# Swapping residues in an antibody against a DUF3572 protein

A glutamate at the end of a helix is the landmark of this binding site, and both antibody chains reach for it. It belongs to our target, a DUF3572 domain-containing protein from Devosiaceae. Every structure here is a computed model, and every binding outcome is a prediction rather than a measurement.

The target: MGSALHLRDTLENNAQSLADLCLGYLAENPEELARFMDHAGYDPAALRGAVGSRHLATGLIDYFASNETILLALCANAGIRPEEFMRVWQRLNPAG

The starting antibody Fv: VH: EVQLVQSGAEVKKPGSSVKVSCKASGGLFLFDYFSWVRQAPGQGLEWMGGIFLILDITNYAQKFQGRVTITADESTSTAYMELSSLRSEDTAVYYCARILRDESNQHSWGQGTLVTVSS VL: NFMLTQPHSVSESPGKTVTISCTRSSGNIGRSSIYWYQQRPGSAPTTVIYRDDYRQSGVPDRFSGSIDSSSNSASLTISGLKTEDEADYYCQSLKILEGPSVFGGGTKLTVL

Predicted structure:
């Protein structure tokens, strides 16, 4: 069912895969990209330098997990289940 | 309002390279996607590649992979497309396009740059 | 890779409605966004429809875009056809961070 995630991959690989999907959604939705940057405190240069980093990946996953509307849109577009997304988020945020 | 103004027409010899510029005026262009598209005489539009500036990410059409380089200079608000190893089949009008998904866009395409490759 | 197929030409009388199709050869048309462009002879293209069904500012509301998942196609519909609508129309499949984009072959619209 979910095509972008593999349970045998490391948490880091799954988090990066989800972060890439989140970035793809934001690239298609520039108002939401601007909102994310304001929320997470990125200016354009900082965002560009952070691409591929664990910090940005965690921030992206947190942002989408906190906004059901864009989470569901992302998951539908990417062909993954929201439960799979939230499982990765929970592993990044233990005791949550 | 955003306008895209491209560099002037060029005549090139086979085997050489051409670099076309596309200057955006008005506004900050970092959130936009710039695309390069060409049109040979009497033919349709052909996508060459594009760049998403905020992330500095480029994609190229397979046909042009290895011959095309798309770059941008944020300080001059200018995108560039360089095509190398030119041949007569590369004679075309080359367009830049800026995707403005949720703003008024009276000028989303550049005026075009004719590149003529002749022996 | 995939292709987008458009009819080579369509014609219709002023005041009527025309629909221009754009059919994707493989993969789901819903995986990307469809853009529609108008190009008059000797001019650069202009954007008519972005992201499937949103009109660019300044485009009359008689232009509309739609997606039909069952036929794996997009459509540009022009109602109340006017002679100034005579142009070439192109569809494009684009998803900014994913793979190559594709243009349809173009459709010449004649208003008789």
């Amino acid at each position: 069912m979910g095509s972008a995630l593999h349970l045998r991959d490391t948490l880091e690989n799954n988090a990066q895969s989800l972060a890439d999907l989140c970035l793809g959604y934001l690239a298609e939705n520039p108002e939401e990209l601007a909102r994310f940057m304001d929320h997470a405190g990125y200016d354009p240069a900082a965002l560009r330098g952070a691409v591929g980093s664990r910090h940005l990946a965690t921030g992206l996953i947190d942002y989408f997990a906190s906004n059901e509307t864009i989470l569901l849109a992302l998951c539908a577009n990417a062909g993954i289940r929201p439960e799979e997304f939230m499982r990765v988020w929970q592993r990044l945020n233990p005791a949550g | 309002e955003v306008q895209l103004v491209q560099s002037g027409a060029e005549v090139k010899k086979p085997g050489s390279s051409v670099k076309v510029s596309c200057k955006a005026s008005g506004g900050l262009f970092l959130f936009d996607y710039f695309s390069w598209v060409r049109q040979a005489p009497g033919q349709g539009l052909e996508w060459m590649g594009g760049i998403f500036l905020i992330l500095d990410i480029t994609n190229y059409a397979q046909k042009f992979q290895g011959r095309v380089t798309i770059t941008a200079d944020e300080s001059t608000s200018t995108a560039y497309m360089e095509l190398s190893s030119l041949r007569s089949e590369d004679t075309a009008v080359y367009y830049c396009a800026r995707i403005l998904r949720d703003e008024s866009n009276q000028h989303s395409w550049g005026q075009g740059t004719l590149v003529t490759v002749s022996s | 890779n995939f292709m987008l197929t458009q009819p080579h030409s369509v014609s219709e009388s002023p005041g009527k409605t025309v629909t221009i199709s754009c059919t994707r050869s493989s993969g789901n048309i819903g995986r990307s966004s469809i853009y529609w462009y108008q190009q008059r002879p000797g001019s650069a293209p202009t954007t008519v429809i972005y992201r499937d069904d949103y009109r660019q500012s300044g485009v009359p509301d008689r232009f509309s875009g739609s997606i039909d998942s069952s036929s794996n196609s997009a459509s540009l519909t022009i109602s109340g056809l006017k002679t100034e609508d005579e142009a070439d129309y192109y569809c494009q499949s684009l998803k900014i961070l994913e793979g190559p984009s594709v243009f349809g072959g173009g459709t010449k619209l004649t208003v008789l």

Numbering runs sequentially along each chain, without an antibody scheme. Binder residues carry VH or VL, and residues without a chain label are the target's.

That glutamate is Glu28. At the start, CDR-H3, CDR-L2 and CDR-L3 gather around it, while CDR-H1 and CDR-H2 cover a hydrophobic patch that includes Leu23, Leu33, Met37, Pro44 and Leu47. Each variant is built from the incumbent, the best design so far, and compared with it.

## VH Leu100 to Ala, VH Glu103 to Gly, VL Arg31 to Ser

The predicted verdict on these swaps is strongly destabilizing for binding. Neither original VH residue has a steady target contact, and VL Arg31 only grazes Asn77. The variant cannot be placed reliably on the target, and the old contacts do not explain so large a loss.

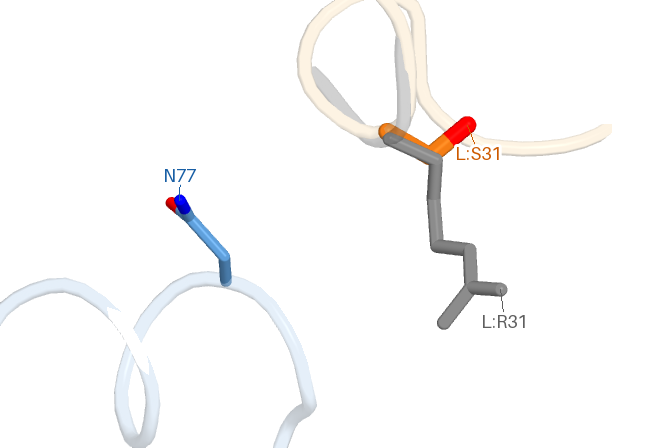
VL Arg31 to Ser near target Asn77, with the old side chain gray, the new one orange and the target's residues blue. These views use one predicted model apiece and draw its polar contacts as dashes; the text follows the consensus of the predictions, so the two can differ.

## VH Leu53 to Pro, VH Arg101 to Ser, VL Leu94 to Phe

This mutant is expected to bind less avidly than the incumbent. Beforehand, VH Arg101 hydrogen-bonds to the Ala27 backbone and lies against Glu28 and Pro30. VH Leu53 makes a backbone hydrogen bond to Arg48, and VL Leu94 brushes Glu28. Losing the arginine's reach may contribute, but the variant has no trustworthy pose to inspect.

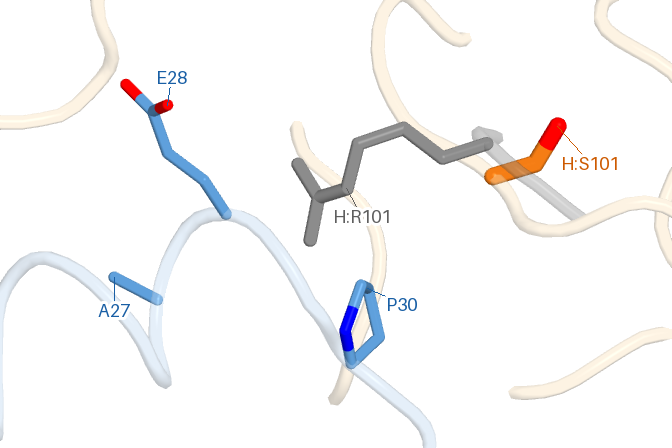
VH Arg101 to Ser beside target Ala27, Glu28 and Pro30.

## VL Ser33 to Tyr, VL Lys95 to Arg, VL Leu97 to Ser

With these swaps, the predicted hold on the target is looser. VL Leu97 spans Leu23, Gly24 and Ala27, whereas serine reaches only Gly24. VL Arg95 settles against Glu28, which VL Tyr33 just skims. Across the interface, VH Ile54 gains Leu47 but loses its backbone bond to Arg48. Uncovering the nonpolar helix face is a plausible cost, though no swap is isolated.

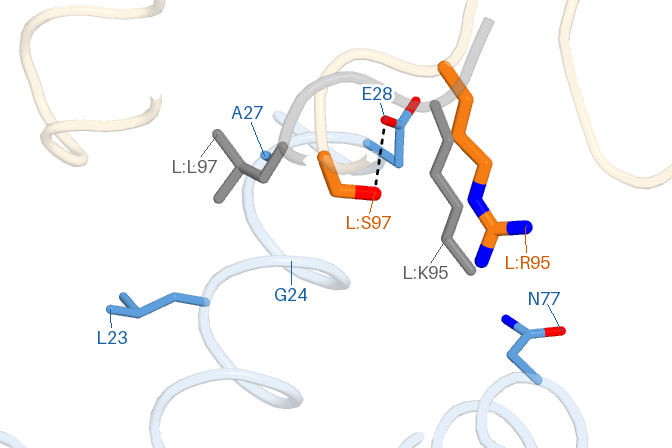
VL Leu97 to Ser and VL Lys95 to Arg, with target Leu23, Gly24, Ala27 and Glu28.

## VH Leu53 to Tyr, VH Arg101 to Phe, VL Arg51 to His

This combination is computed to be severely destabilizing for binding. All three original residues make hydrogen bonds: VH Leu53 to Arg48, VH Arg101 to the Ala27 backbone, and VL Arg51 to Asn29 and the Glu28 backbone. No dependable pose emerges. Rings may be poor substitutes for long, flexible donors at a helix end, where backbone carbonyls lie exposed.

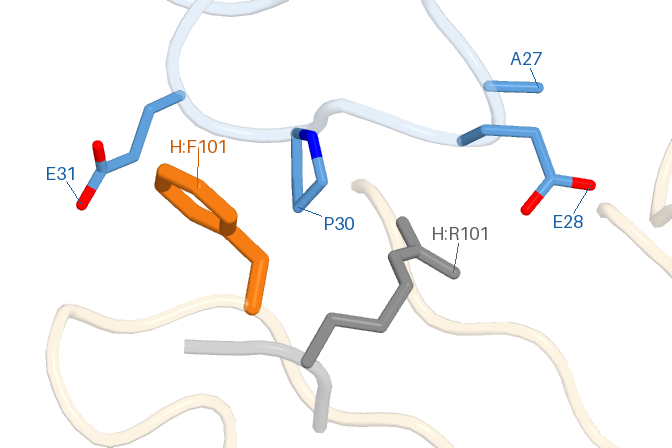
VH Arg101 to Phe, laid onto the earlier pose, near target Ala27, Glu28, Pro30 and Glu31.

## VH Leu28 to Asn, VH Leu53 to Pro, VH Arg101 to Ala

This mutant is predicted to bind about as well as the incumbent, which stays. VH position 28 has no steady contact either way, and VH Pro53 preserves the backbone bond to Arg48. VH Ala101 gives up the arginine's hydrogen bond and only grazes Pro30. The contacts do not show what offsets that loss.

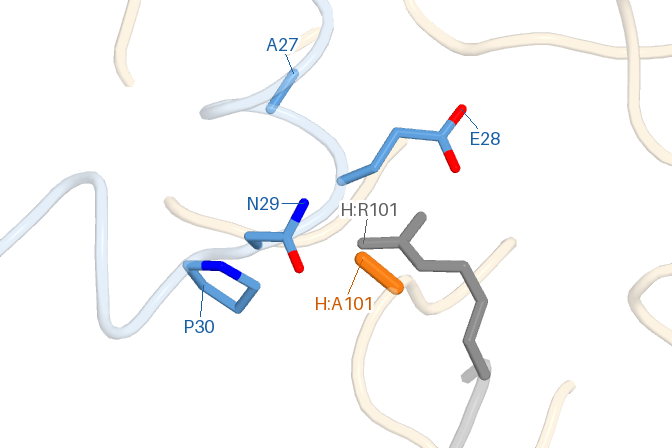
VH Arg101 to Ala by target Ala27 through Pro30, with the old binder laid onto the new pose.

## VH Ile57 to His, VL Ser33 to Phe

Here the modelled hold is tighter, and both swaps enter the incumbent. VL Ser33 has no steady contact, but phenylalanine reaches Glu28. VL Lys95 now presses against that glutamate too, and VL Arg51 gains a salt bridge to it. The ring may help seat Glu28 among positive partners. VH position 57 makes no steady contact before or after, although an indirect contribution remains possible.

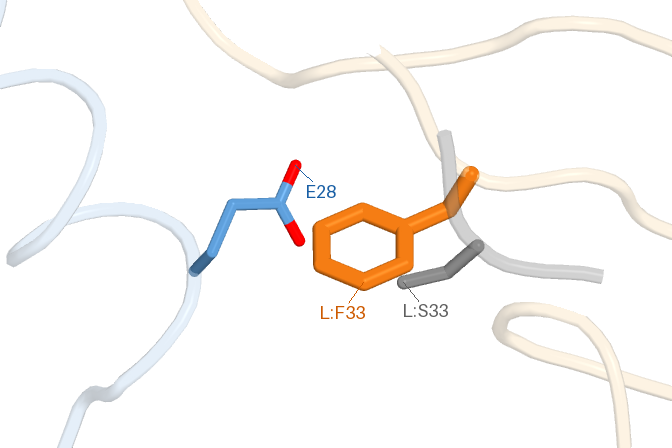
VL Ser33 to Phe beside target Glu28.

## VH Phe31 to Arg, VL Glu98 to Leu

The predicted verdict on this pair is destabilizing for binding. VH Phe31 rests on Pro30, Leu33 and Ala34, and arginine keeps none of those contacts. VL Leu98 adds packing against Leu21 and Gly24, while VL Lys95 slips off Glu28. A likely reading is that a charged side chain suits the nonpolar patch poorly and the new leucine cannot compensate.

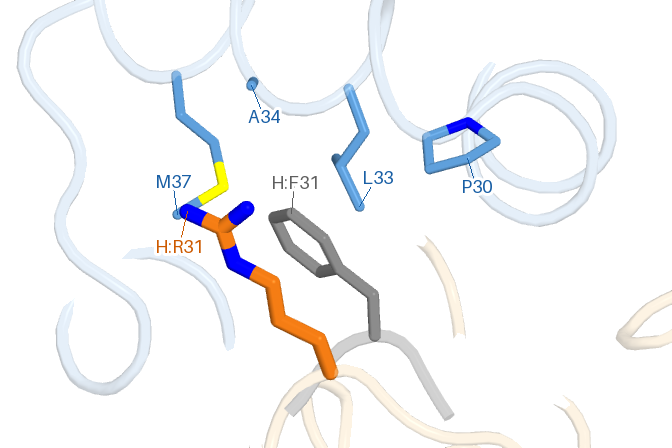
VH Phe31 to Arg, with target Pro30, Leu33, Ala34 and Met37.

## VH Phe52 to Tyr, VH Arg101 to Leu

The double mutant is expected to bind less avidly than the incumbent. VH Tyr52 stays against Ala27 and adds a hydrogen bond to its backbone. In this incumbent, however, VH Arg101 forms a salt bridge with Glu28 and bonds to its backbone, and leucine retains only the Pro30 contact. VL Lys95 also loses Glu28. The losses around the glutamate seem to outweigh the new bond.

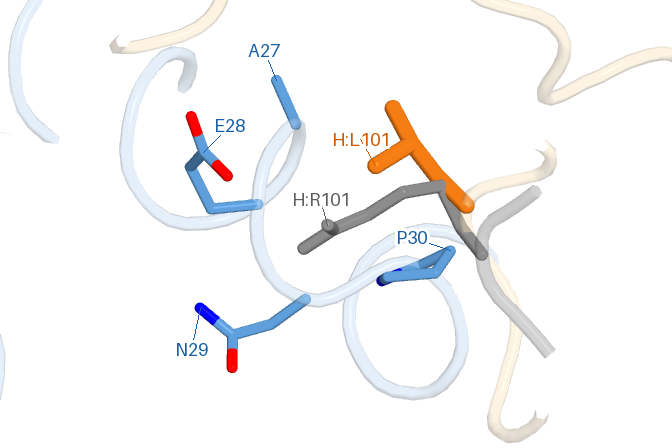
VH Arg101 to Leu beside target Ala27 through Pro30.

## VH Glu103 to Gly

Swapping VH Glu103 to Gly tightens the predicted hold, giving a new incumbent. This CDR-H3 glutamate sits near the target's Glu31, while glycine makes no steady contact. Relief of charge repulsion is the natural inference. The same swap appears in the first variant, so its benefit apparently depends on the surrounding sequence.

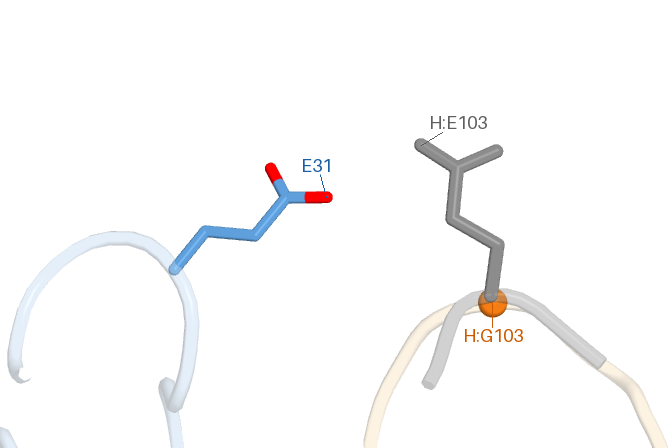
VH Glu103 to Gly near target Glu31.

## VH Leu30 to Met, VH Arg101 to Ser

Together these swaps are computed to destabilize binding. VH Leu30 sits against Pro44, which methionine only brushes, although VH Ile54 picks up that contact. VH Ser101 keeps Pro30 but loses the arginine's packing with Glu28 and its bond to the Ala27 backbone. Either swap could contribute.

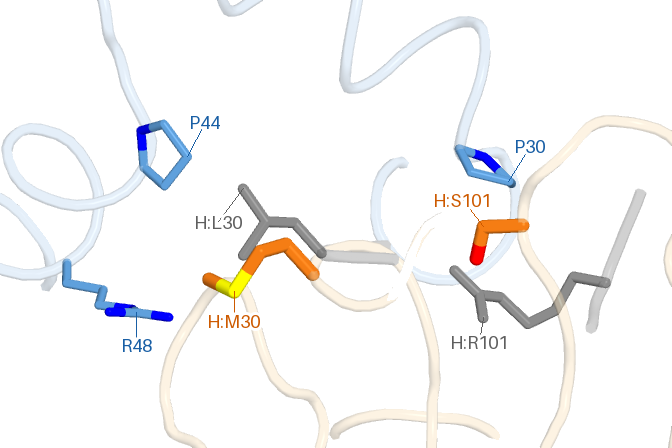
VH Arg101 to Ser and VH Leu30 to Met by target Pro30, Pro44 and Arg48, with the old binder laid onto the new pose.

## VH Arg101 to Ser

The VH Arg101 to Ser mutant is predicted to bind less avidly than the incumbent. Again only the Pro30 contact survives, and this time the swap stands alone. Serine is probably too short to reach Ala27 and Glu28. Length cannot be the whole story, though, since alanine here is tolerated alongside other swaps in an earlier design.

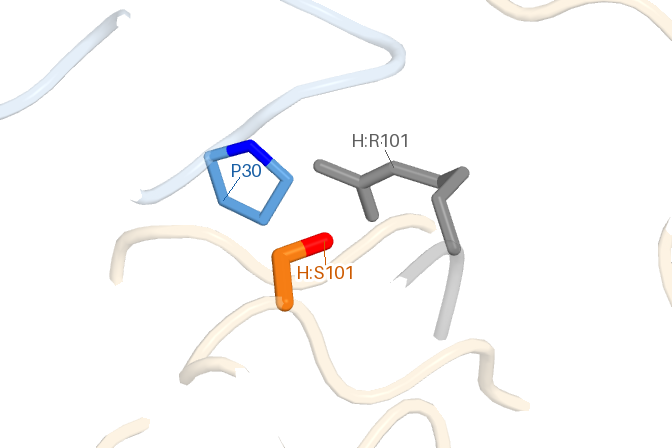
VH Arg101 to Ser by target Pro30, with the old binder laid onto the new pose.

## VL Arg31 to Ser, VL Leu94 to Phe

This pair loosens the modelled hold. VL Ser31 drops the arginine's glancing contacts with Asn77 and Ala78, and VL position 94 has no steady contact in either form. The cost may be indirect: VL Arg51 loses its bond to the Glu28 backbone and VH Phe31 leaves Pro30, even as VH Asp56 meets Arg48.

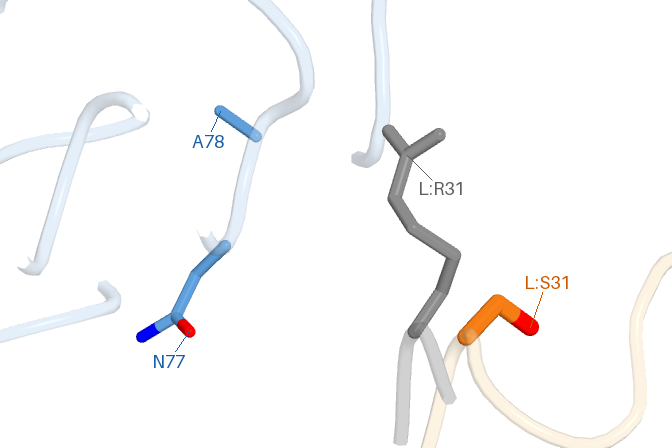
VL Arg31 to Ser near target Asn77 and Ala78.

## VH Leu53 to Pro, VH Gln106 to Glu, VL Arg31 to Ser

The predicted verdict is roughly neutral for binding, so these swaps are not kept. VH Pro53 maintains the bond to Arg48, VH position 106 stays out of steady contact, and VL Ser31 again lets go of Asn77 and Ala78. The shifts elsewhere match the previous variant's, so they cannot by themselves explain its decline. That casts suspicion on VL Phe94 without isolating it.

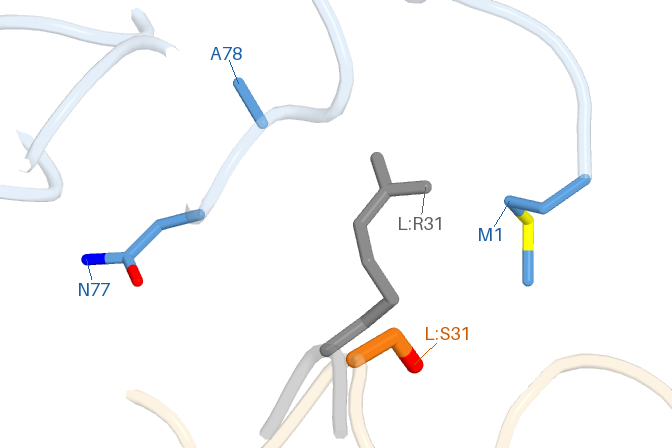
VL Arg31 to Ser, with target Met1, Asn77 and Ala78.

## VL Phe33 to Arg, VL Ile96 to Ser

This mutant is expected to bind far less avidly than the incumbent. Both original residues lean on Glu28, and VL Ile96 also makes a backbone hydrogen bond to it and covers Ala27. The variant finds no convincing pose. Arginine near glutamate sounds attractive, but the result suggests that extra charge cannot replace close nonpolar packing.

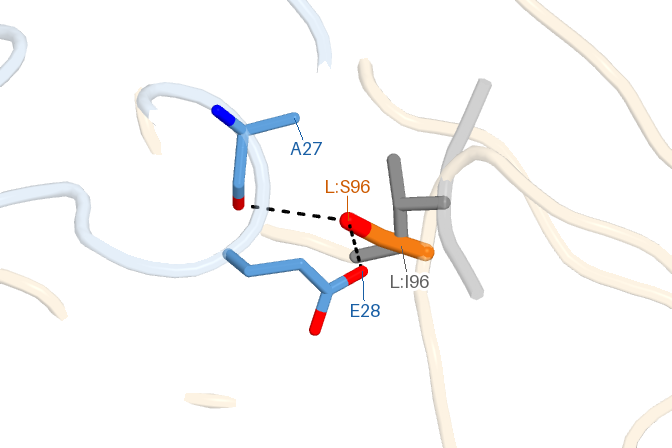
VL Ile96 to Ser beside target Ala27 and Glu28.

## VH Tyr33 to His, VH Leu53 to Pro, VH Leu100 to Ala

The predicted hold is tighter, and all three swaps join the incumbent. VH positions 33 and 100 have no steady target contact before or after, and VH Pro53 keeps the backbone bond to Arg48, so the contacts leave the gain unexplained. Proline might stiffen CDR-H2, but earlier variants carrying it show no improvement.

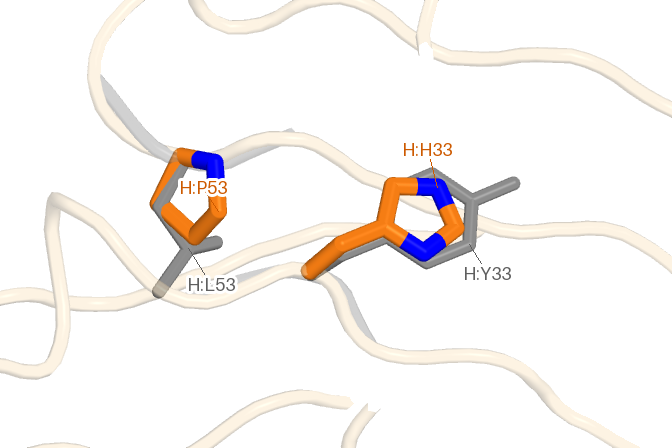
VH Leu53 to Pro and VH Tyr33 to His, with no target residue close enough to draw.

## VH Pro53 to Met, VH Asp56 to Pro, VL Phe33 to Gly

These swaps are computed to be strongly destabilizing for binding. In the incumbent, VH Pro53 bonds to Arg48, VH Asp56 skims it, and VL Phe33 lies against Glu28. The variant has no reliable pose. Moving the proline could reshape CDR-H2 while glycine strips away the ring, disturbing both sides of the site.

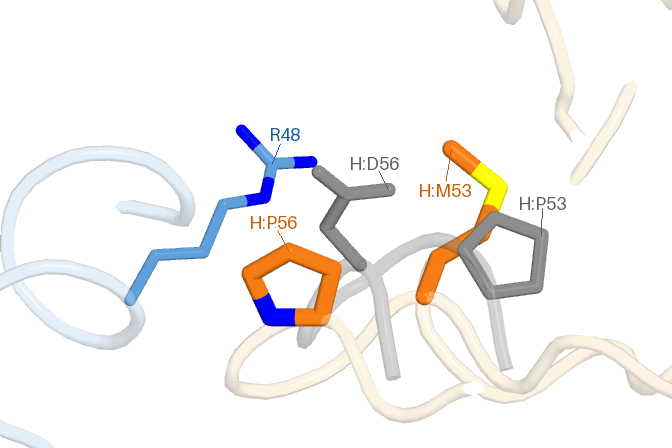
VH Pro53 to Met and VH Asp56 to Pro, laid onto the earlier pose, near target Arg48.

## VH Leu55 to His

The VH Leu55 to His mutant is predicted to bind far less avidly than the incumbent. The CDR-H2 leucine nestles against Leu23 and Leu47, and this swap alone leaves the complex without a credible pose. A flat, polar ring probably fits badly between those leucines, whose side chains offer no hydrogen-bond partners.

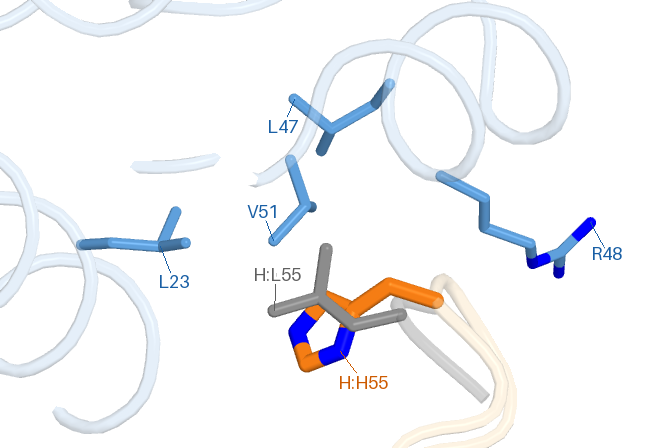
VH Leu55 to His, laid onto the earlier pose, with target Leu23, Leu47, Arg48 and Val51.

## VH Leu30 to Trp, VH Phe52 to Tyr

With these swaps the modelled hold is much looser. VH Trp30 keeps Pro44 and adds Arg48, while VH Tyr52 keeps Ala27 but loses Leu33. VH Phe31 comes off Pro30 and Ala34, and VH Ile54 loses its backbone bond to Arg48. The larger side chains may displace their neighbors, at a cost that new contacts with Leu47 and the Glu28 backbone do not repay.

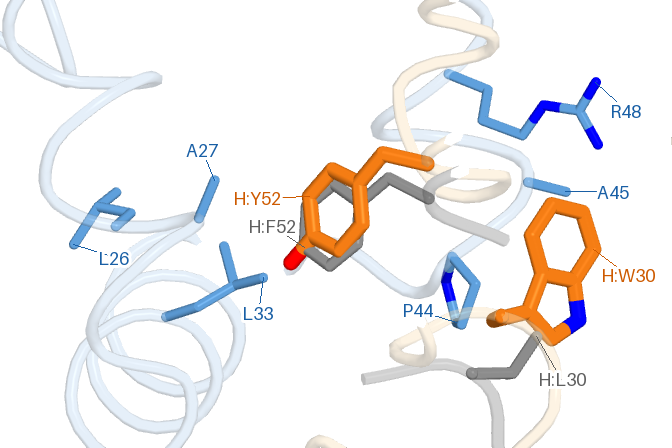
VH Leu30 to Trp and VH Phe52 to Tyr, with target Ala27, Leu33, Pro44 and Arg48.

## The final design

The best design overall: VH: EVQLVQSGAEVKKPGSSVKVSCKASGGLFLFDHFSWVRQAPGQGLEWMGGIFPILDHTNYAQKFQGRVTITADESTSTAYMELSSLRSEDTAVYYCARIARDGSNQHSWGQGTLVTVSS VL: NFMLTQPHSVSESPGKTVTISCTRSSGNIGRSFIYWYQQRPGSAPTTVIYRDDYRQSGVPDRFSGSIDSSSNSASLTISGLKTEDEADYYCQSLKILEGPSVFGGGTKLTVL

It carries VH Tyr33 to His, VH Leu53 to Pro, VH Ile57 to His, VH Leu100 to Ala, VH Glu103 to Gly and VL Ser33 to Phe. Its predicted binding is far better than the starting design's, with moderate confidence in the modelled interface.

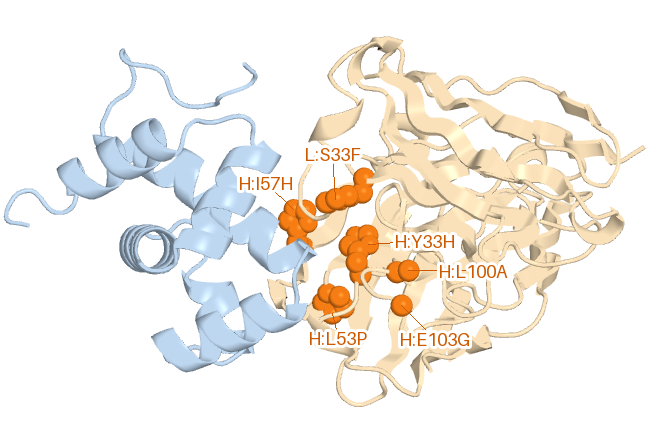
The final complex, with the target pale blue, the binder pale orange and side chains that differ from the start as orange spheres.

## What this target wants

The predictions favor surrounding Glu28 with both packing and polar partners. VL Phe33, VL Lys95 and VL Ile96 lie against it, and VL Arg51 supplies a salt bridge and a bond to its backbone. Arginine is preferred over serine at VH position 101, where it reaches the Ala27 backbone. Near the target's Glu31, glycine is favored over glutamate at VH position 103.

On the hydrophobic patch, they favor nonpolar side chains of about the present size. VH Leu55 against Leu23 and Leu47 is the clearest case. VH Phe31, VH Phe52 and VH Ile54 cluster around Leu33, VH Leu30 covers Pro44, and VL Leu97 covers Leu23 and Ala27. Arg48 is held by backbone bonds from VH positions 53 and 54, and either leucine or proline at VH position 53 preserves its bond.

The models argue against putting polar residues on that patch, trimming the packing around Glu28, or enlarging VH positions 30 and 52 together. A new contact is worth judging by what it costs the contacts already there.